Nanobody edits against a Shewanella helix-turn-helix regulator

The target was a helix-turn-helix transcriptional regulator from Shewanella, or possibly one domain of it: MIKYNLKELIAKKSSIENRKITLDEVATAAGVNKAAISKMSSNTNYSTTTRTLDALCIYFDCRVEDIIEHVKP

The starting binder was a 122-residue nanobody: QVQLVESGGGLVQAGGSLRLSCAASGLTFSDYTMGWFRQAPGKEREFVAAISVRRTTYYADSVKGRFTISRDNSKNTQYLQMNSLKPEDTAVYYCAALRTLMRTEPKDVEYWGQGTQVTVSS

Predicted structure:
């Protein structure tokens, strides 16, 4: 399955910038609604687009492999 | 072949300052997050500071406010200004090339320097 590492990225960015990072801010940056970010963050088998992944890479200053991970059965 | 070469280490009194340099070759320096790690005798190598391609900085809590990281892409060089040095800062300091500020564990380091000794006497 594809796991989203959004909780880890949000925590790291919060630490780097010394402020709370809200799901609303992430959603705005990714160009999606808050519900989509919430489903990704909770790993509820949500499918996203490469456009959303690109926006998240820009927002978090990271690579796509930092956002998604294939988890072996 | 990638080389990261540290300089500027040495012996200094507590409360003193040192400036470390790391010159890089064999890589596209402007594409890397650059960083510093340190290892005291008998301890694990630990993160000290990093600076992203966009010059965003991140520091370990133990050095925040005392150390300043910077980079000069025209010289393929990063710097660590270490002020208000304490005996607990005594370690071998390693230059590191990373892919992102978001992953700063030793296992995330793509290239290591050979290290420079910093010794802070009380």
């Amino acid at each position: 399955m594809i796991k989203y590492n959004l909780k880890e990225l949000i925590a790291k960015k919060s630490s780097i910038e010394n402020r709370k990072i809200t799901l609303d801010e992430v959603a705005t940056a990714a160009g999606v609604n808050k519900a989509a970010i919430s489903k990704m963050s909770s790993n509820t088998n949500y499918s996203t687009t490469t456009r959303t992944l690109d926006a998240l890479c820009i927002y978090f200053d990271c690579r796509v492999e930092d956002i998604i991970e294939h988890v072996k059965p | 072949q990638v080389q990261l070469v540290e300089s500027g280490g040495g012996l200094v009194q507590a409360g003193g300052s040192l400036r470390l340099s790391c010159a890089a070759s064999g890589l596209t320096f402007s594409d890397y997050t650059m960083g510093w790690f340190r290892q005291a005798p008998g301890k694990e190598r630990e993160f000290v500071a990093a600076i992203s391609v966009r010059r965003t900085t991140y520091y370990a809590d133990s050095v925040k406010g005392r150390f300043t990281i910077s980079r000069d892409n025209s010289k393929n060089t990063q710097y660590l200004q270490m002020n208000s040095l304490k005996p607990e800062d005594t370690a071998v300091y390693y230059c590191a090339a990373l892919r992102t500020l978001m992953r700063t564990e030793p296992k995330d380091v793509e290239y290591w320097g050979q290290g420079t000794q910093v010794t802070v006497s009380s």

The site combined a helical patch of the target, carrying Leu9, Lys12, Lys13 and Ile16, with a charged stretch comprising Asp61 and Arg63 in a loop and Asp66 in a helix. The nanobody met it mainly through CDR3, with help from CDR2. Numbering runs sequentially along each chain, without an antibody scheme. Every structure and outcome here was computed, and nothing was measured. Each variant was compared with the template, the best design up to that point.

1. The first edit was threonine 57 to valine in CDR2, where the threonine only grazed the target's Ile16. Per the model, this probably left recognition of the target intact. The similarly shaped valine was just as peripheral, suggesting that the hydroxyl contributed little. The template stayed as it was.

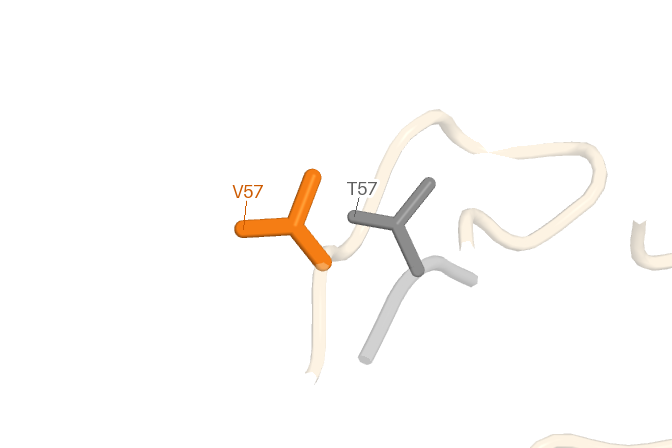
Threonine 57 to valine, with no target residue close enough to draw; in the close-ups, old side chains are gray, new ones orange and target residues blue. These views use one predicted model apiece and draw its polar contacts as dashes; the discussion ignores those that don't recur across predictions.

2. Next came threonine 56 to leucine, at another CDR2 residue that just brushed the target's Ile16. The variant was predicted to bind about as well as the template and was not kept. Leucine rested against Ile16, and the backbone of binder residues 101 and 102 gained hydrogen bonds to the target's Lys12, but binder Arg99 lost its packing against target Arg63. The gains and the loss may have cancelled.

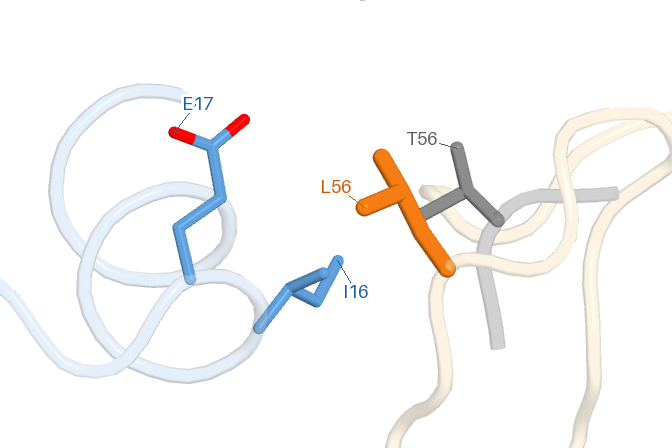
Threonine 56 to leucine, with the target's Ile16 and Glu17.

3. Tyrosine 58 to arginine replaced a CDR2 ring that lay against the target's Lys12 and Ile16. With arginine in place, predicted binding fell, and the edit was dropped. The complex could not be placed reliably, so there were no new contacts to read. Plausibly, a flexible cation beside Lys12 was a poor substitute for a flat aromatic surface.

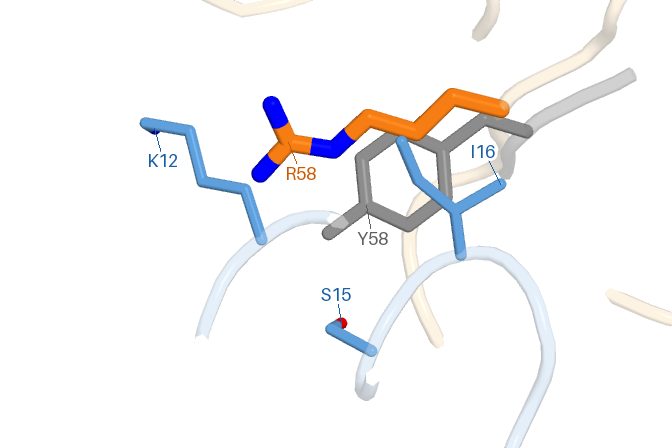
Tyrosine 58 to arginine, with the target's Lys12, Ser15 and Ile16.

4. This variant combined serine 52 to phenylalanine in CDR2 with methionine 102 to isoleucine in CDR3. The serine had been at the fringe of the target's Asp61, while the methionine nestled against Leu9, Lys12 and Lys13. Per the model, the pair probably impaired recognition, and neither edit was retained. No dependable pose emerged. The ring may have crowded Asp61, or the branched isoleucine may have lacked methionine's reach, but the effects could not be separated.

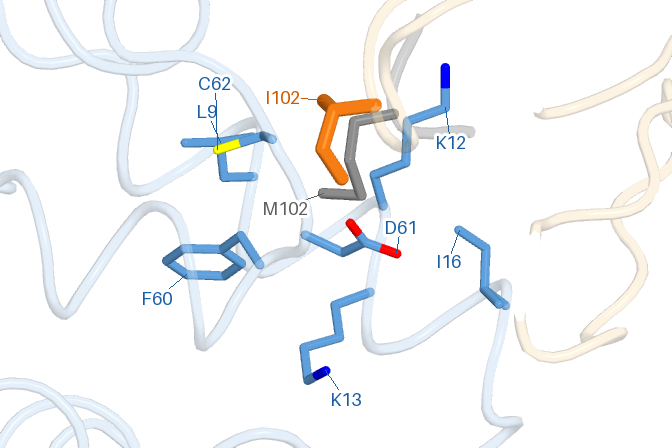
Methionine 102 to isoleucine, with the target's Leu9, Lys12, Lys13, Ile16, Phe60, Asp61 and Cys62.

5. Tyrosine 58 to phenylalanine was paired with leucine 101 to lysine in CDR3. Both original residues leaned on the target's Ile16, and the tyrosine also on Lys12. Following these edits, the target was expected to be bound worse than by the template, which was therefore kept. The pose was uncertain. A charge against the nonpolar Ile16 seemed unfavorable, although losing the tyrosine hydroxyl could also have mattered.

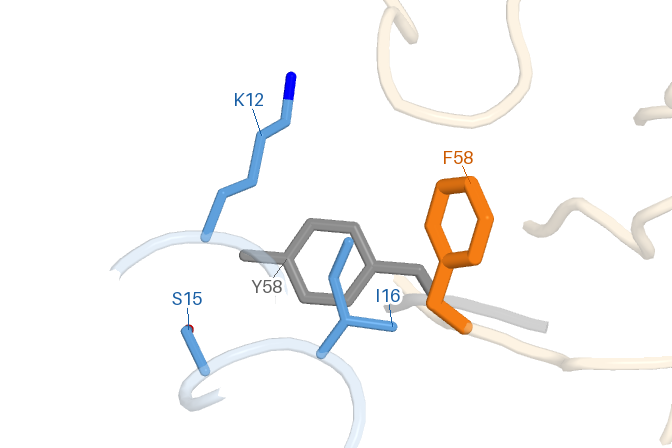
Tyrosine 58 to phenylalanine, with the target's Lys12, Ser15 and Ile16.

6. Threonine 100 to serine removed a methyl group from a CDR3 residue that was hydrogen-bonded to the backbone of the target's Asp61. With serine in place, predicted binding rose sharply, and this variant became the template. Ser100 sat against the target's Cys62 and hydrogen-bonded to Asp66. Elsewhere, the backbone of binder Asp31 bonded to target Arg63, while binder Arg54 packed against target Asp61 and binder Thr56 hydrogen-bonded to it. Shedding the methyl probably let CDR3 settle differently, bringing the other loops into play.

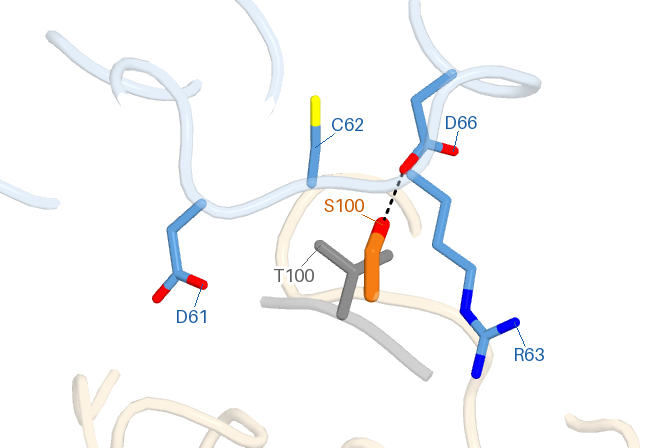
Threonine 100 to serine, with the target's Asp61, Cys62, Arg63 and Asp66.

7. Leucine 101 to isoleucine moved the branch point of a CDR3 side chain resting on the target's Ile16. Per the model, this probably enhanced recognition, and the edit joined Ser100 in the template. Isoleucine kept the Ile16 contact, while binder Tyr58 gained packing against target Lys12, and binder Met102 against Lys13 and Ile16. Branching nearer the backbone may have steadied the loop and seated its neighbors better.

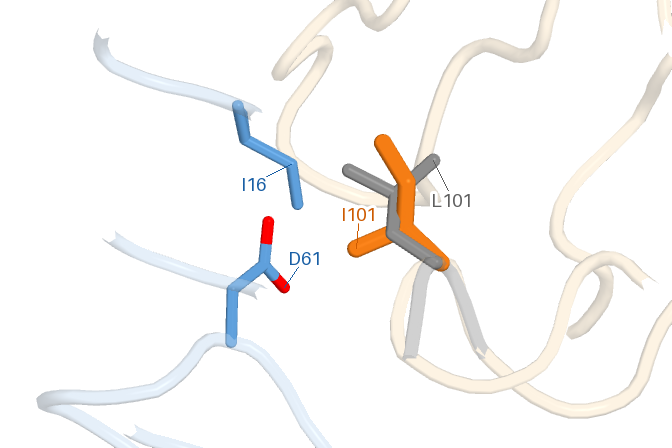
Leucine 101 to isoleucine, with the target's Ile16 and Asp61.

8. Arginine 54 to phenylalanine altered a CDR2 residue that lay against the target's Asp61 and formed a salt bridge with it. The variant was predicted to bind worse than the template and was set aside. The ring still touched Asp61 but could not pair with its charge, which suggested that the salt bridge was the valuable part of the contact.

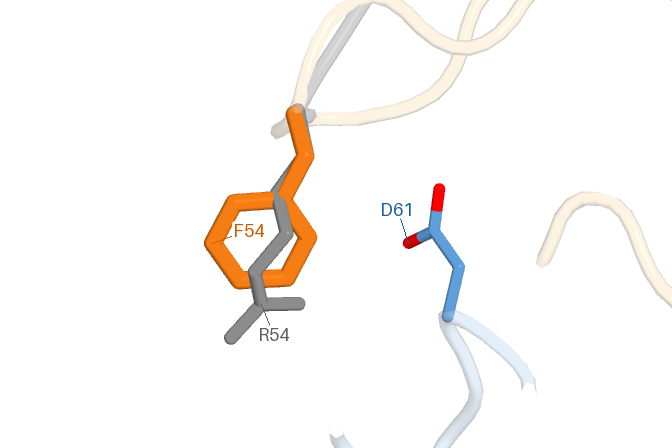
Arginine 54 to phenylalanine, with the target's Asp61.

9. Serine 52 to lysine came together with isoleucine 101 to leucine. In this template the serine hydrogen-bonded to the target's Asp61, and the isoleucine touched Ile16. With both edits in place, predicted binding fell steeply, and the template stood. No trustworthy pose was found. Restoring leucine undid an earlier gain, and lysine, despite its complementary charge, may have been too long to replace a short hydrogen bond.

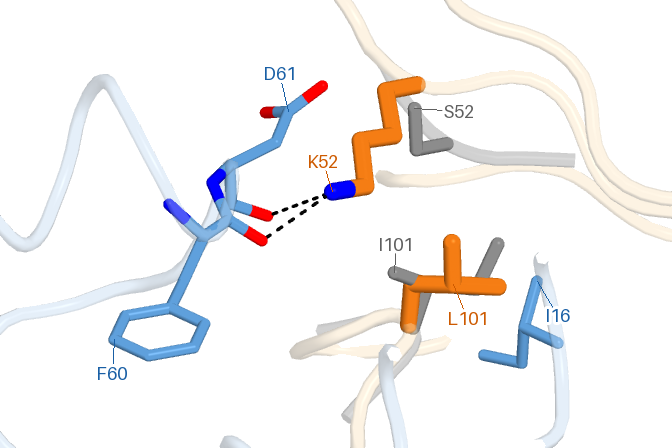
Isoleucine 101 to leucine and serine 52 to lysine, with the target's Ile16, Phe60 and Asp61.

10. Tyrosine 58 to asparagine was combined with arginine 99 to aspartate in CDR3. The tyrosine covered the target's Lys12, Ser15 and Ile16 and hydrogen-bonded to Ser15; the arginine lay against the target's Arg63 despite their like charges. Per the model, the pair probably impaired recognition severely, and it was discarded. The binding geometry was unresolved. Both replacements were shorter, so lost packing could have outweighed any attraction between the aspartate and Arg63.

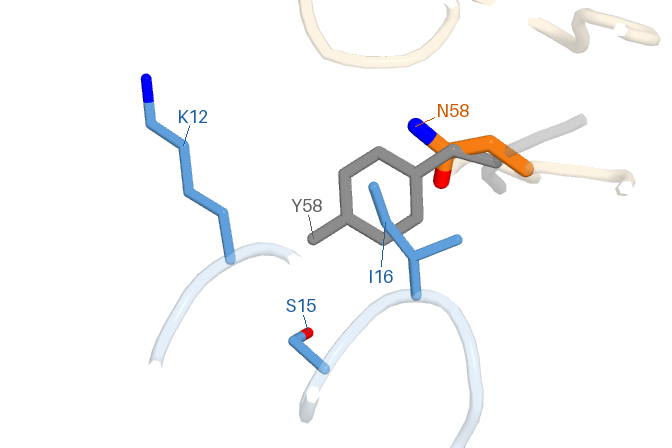
Tyrosine 58 to asparagine, with the target's Lys12, Ser15 and Ile16.

11. Arginine 103 to isoleucine changed a CDR3 residue that lay against the target's Asp66 and had formed a salt bridge with it in the starting design. Following the edit, the target was expected to be bound far worse, so arginine stayed. The model offered no reliable arrangement, but a short hydrocarbon was presumably ill suited to the acidic surface around Glu65 and Asp66.

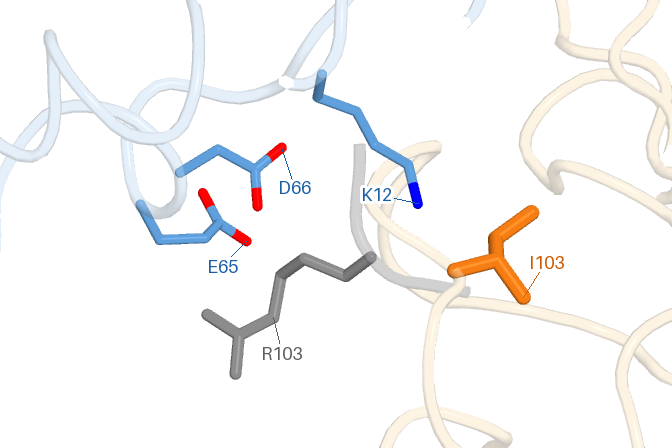
Arginine 103 to isoleucine, laid onto the earlier design's pose, with the target's Lys12, Glu65 and Asp66.

12. Serine 52 to glutamate and arginine 103 to lysine changed the binder's partners for the target's Asp61 and Asp66, respectively. With these in place, predicted binding dropped a long way, and neither was carried forward. The pose could not be trusted. Repulsion between glutamate and Asp61 was a likely contributor, leaving open whether lysine alone could stand in for Arg103.

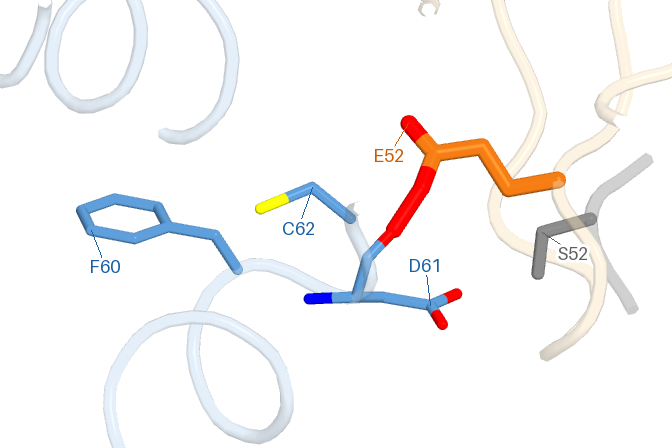
Serine 52 to glutamate, with the target's Phe60, Asp61 and Cys62.

13. Threonine 104 to tryptophan replaced a CDR3 residue hydrogen-bonded to the target's Lys12. Per the model, this probably did great harm to recognition, and the template was unchanged. No convincing complex formed. The edit removed the hydroxyl, and a broad, rigid ring may have been hard to accommodate against the target's helix.

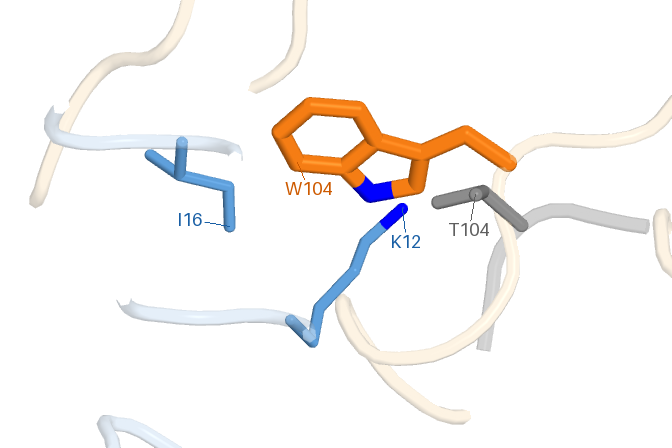
Threonine 104 to tryptophan, with the target's Lys12 and Ile16.

14. Aspartate 31 to alanine in CDR1 was made alongside arginine 99 to threonine. The aspartate only skimmed the target's Arg63, whereas the arginine lay against it. The variant was predicted to bind worse than the template and was not adopted. Ala31 made no lasting contact, Thr99 still touched Arg63, and binder Arg103 gained a hydrogen bond to the backbone of target Glu65. Losing either a nearby negative charge or the long arginine might have accounted for the decline.

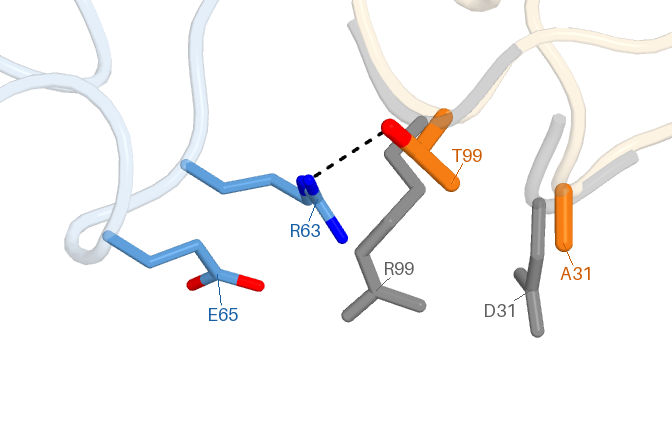
Arginine 99 to threonine and aspartate 31 to alanine, with the target's Arg63 and Glu65.

15. Arginine 99 to serine changed that same neighbor of the target's Arg63, this time alone. With serine in place, predicted binding fell, so arginine was retained. Ser99 still touched Arg63 and made a backbone hydrogen bond to it, and the like-charge pairing was gone, so the contacts did not explain the loss. Arginine's larger surface, or its ability to reach the target's Glu65, may have mattered more than the repulsion.

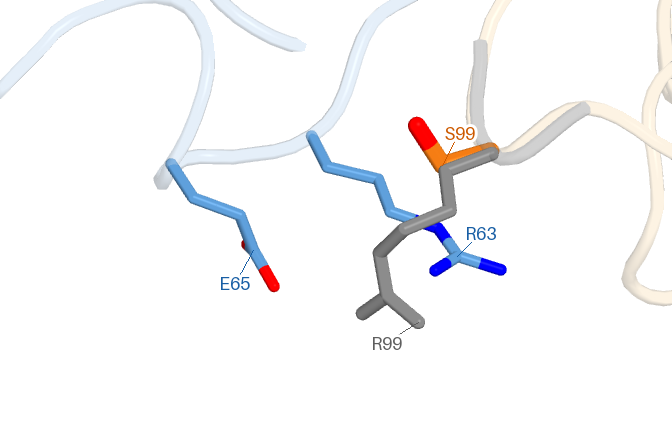
Arginine 99 to serine, with the target's Arg63 and Glu65.

16. Valine 53 to phenylalanine in CDR2 accompanied threonine 104 to arginine. The valine made only glancing contact with the target's Asp61, and the threonine hydrogen-bonded to Lys12. Per the model, the pair probably enhanced recognition greatly, and both edits entered the template. Phe53 lay against the target's Arg63, while Arg104 bonded to the backbone of Lys12 and rested on Ile16. The binder's framework Phe47 also reached Ile16, and its Arg54 bonded to the backbone of target Cys57 and Cys62. Meanwhile, binder Tyr58 lost its Lys12 packing and Ser15 hydrogen bond, and Ile101 moved from Ile16 to the target's Asp61. An aromatic ring suits an arginine neighbor, and Arg104 could presumably bend where tryptophan could not, but neither edit could be credited alone.

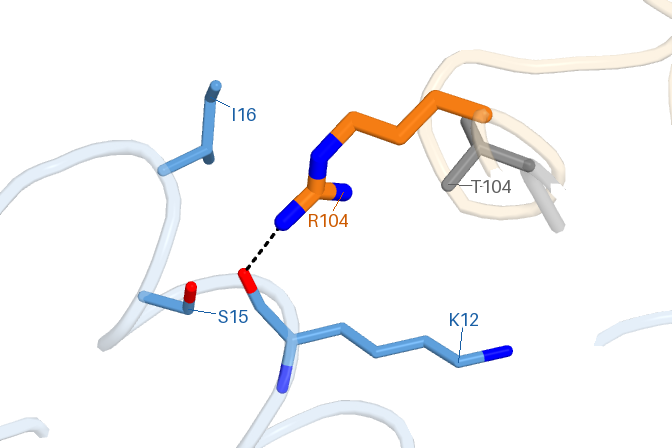
Threonine 104 to arginine, with the target's Lys12, Ser15 and Ile16.

17. Isoleucine 101 to leucine was then made alone, with the isoleucine now lying against the target's Asp61. Following the edit, the target was expected to be bound far worse than by the template, and isoleucine stayed. Leucine turned to the target's Ile16, and binder Phe47 lost its contact there. Binder Tyr58 lost its packing and hydrogen bond with target Asp61, although Thr56 gained a bond to that residue. As in variant 7, side-chain shape here seemed to govern how the neighbors fitted.

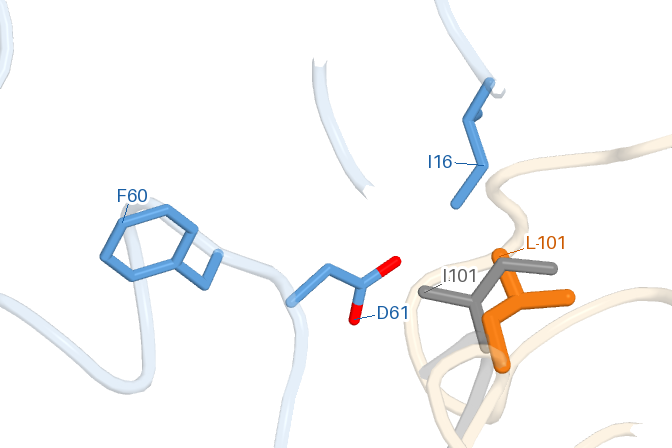
Isoleucine 101 to leucine, with the target's Ile16, Phe60 and Asp61.

The best design was variant 16, carrying Phe53, Ser100, Ile101 and Arg104. It had a confidently modelled interface and was predicted to bind far better than the starting nanobody.

Its sequence was: QVQLVESGGGLVQAGGSLRLSCAASGLTFSDYTMGWFRQAPGKEREFVAAISFRRTTYYADSVKGRFTISRDNSKNTQYLQMNSLKPEDTAVYYCAALRSIMRREPKDVEYWGQGTQVTVSS

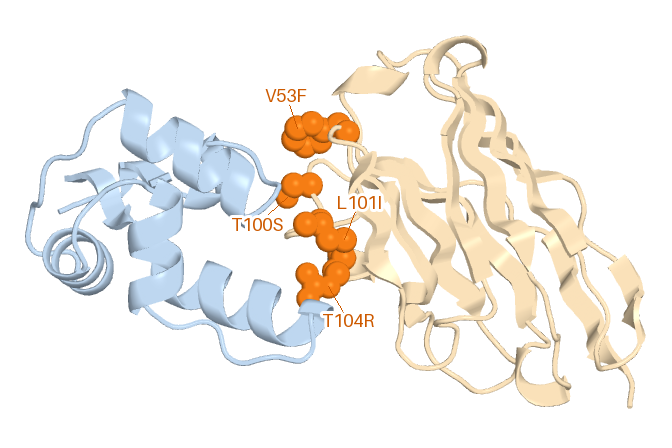
The final complex, with the target pale blue, the binder pale orange and the side chains that differ from the start as orange spheres.

On the target's helical patch, the predictions favored nonpolar cover with some hydrogen bonding. Binder Met102 lay against Leu9, Lys12, Lys13 and Phe60, while Phe47, Tyr58 and Arg104 covered Ile16. Around the target's Asp61, they favored a small hydroxyl at binder position 52, arginine at 54 and tyrosine at 58. The target's Asp66 was best served by a compact Ser100 and a salt-bridging Arg103, and its Arg63 by an aromatic Phe53, which was tested only together with Arg104. Binder Arg99 was worth keeping despite the like charge of Arg63, and in the final model it formed a salt bridge with the target's Glu65.

The predictions argued against leucine in place of isoleucine at binder position 101, tryptophan at 104, arginine at 58, nonpolar replacements for Arg54 or Arg103, and shortening Arg99. Larger or charged residues at 52 also looked unfavorable, though they appeared only alongside other edits.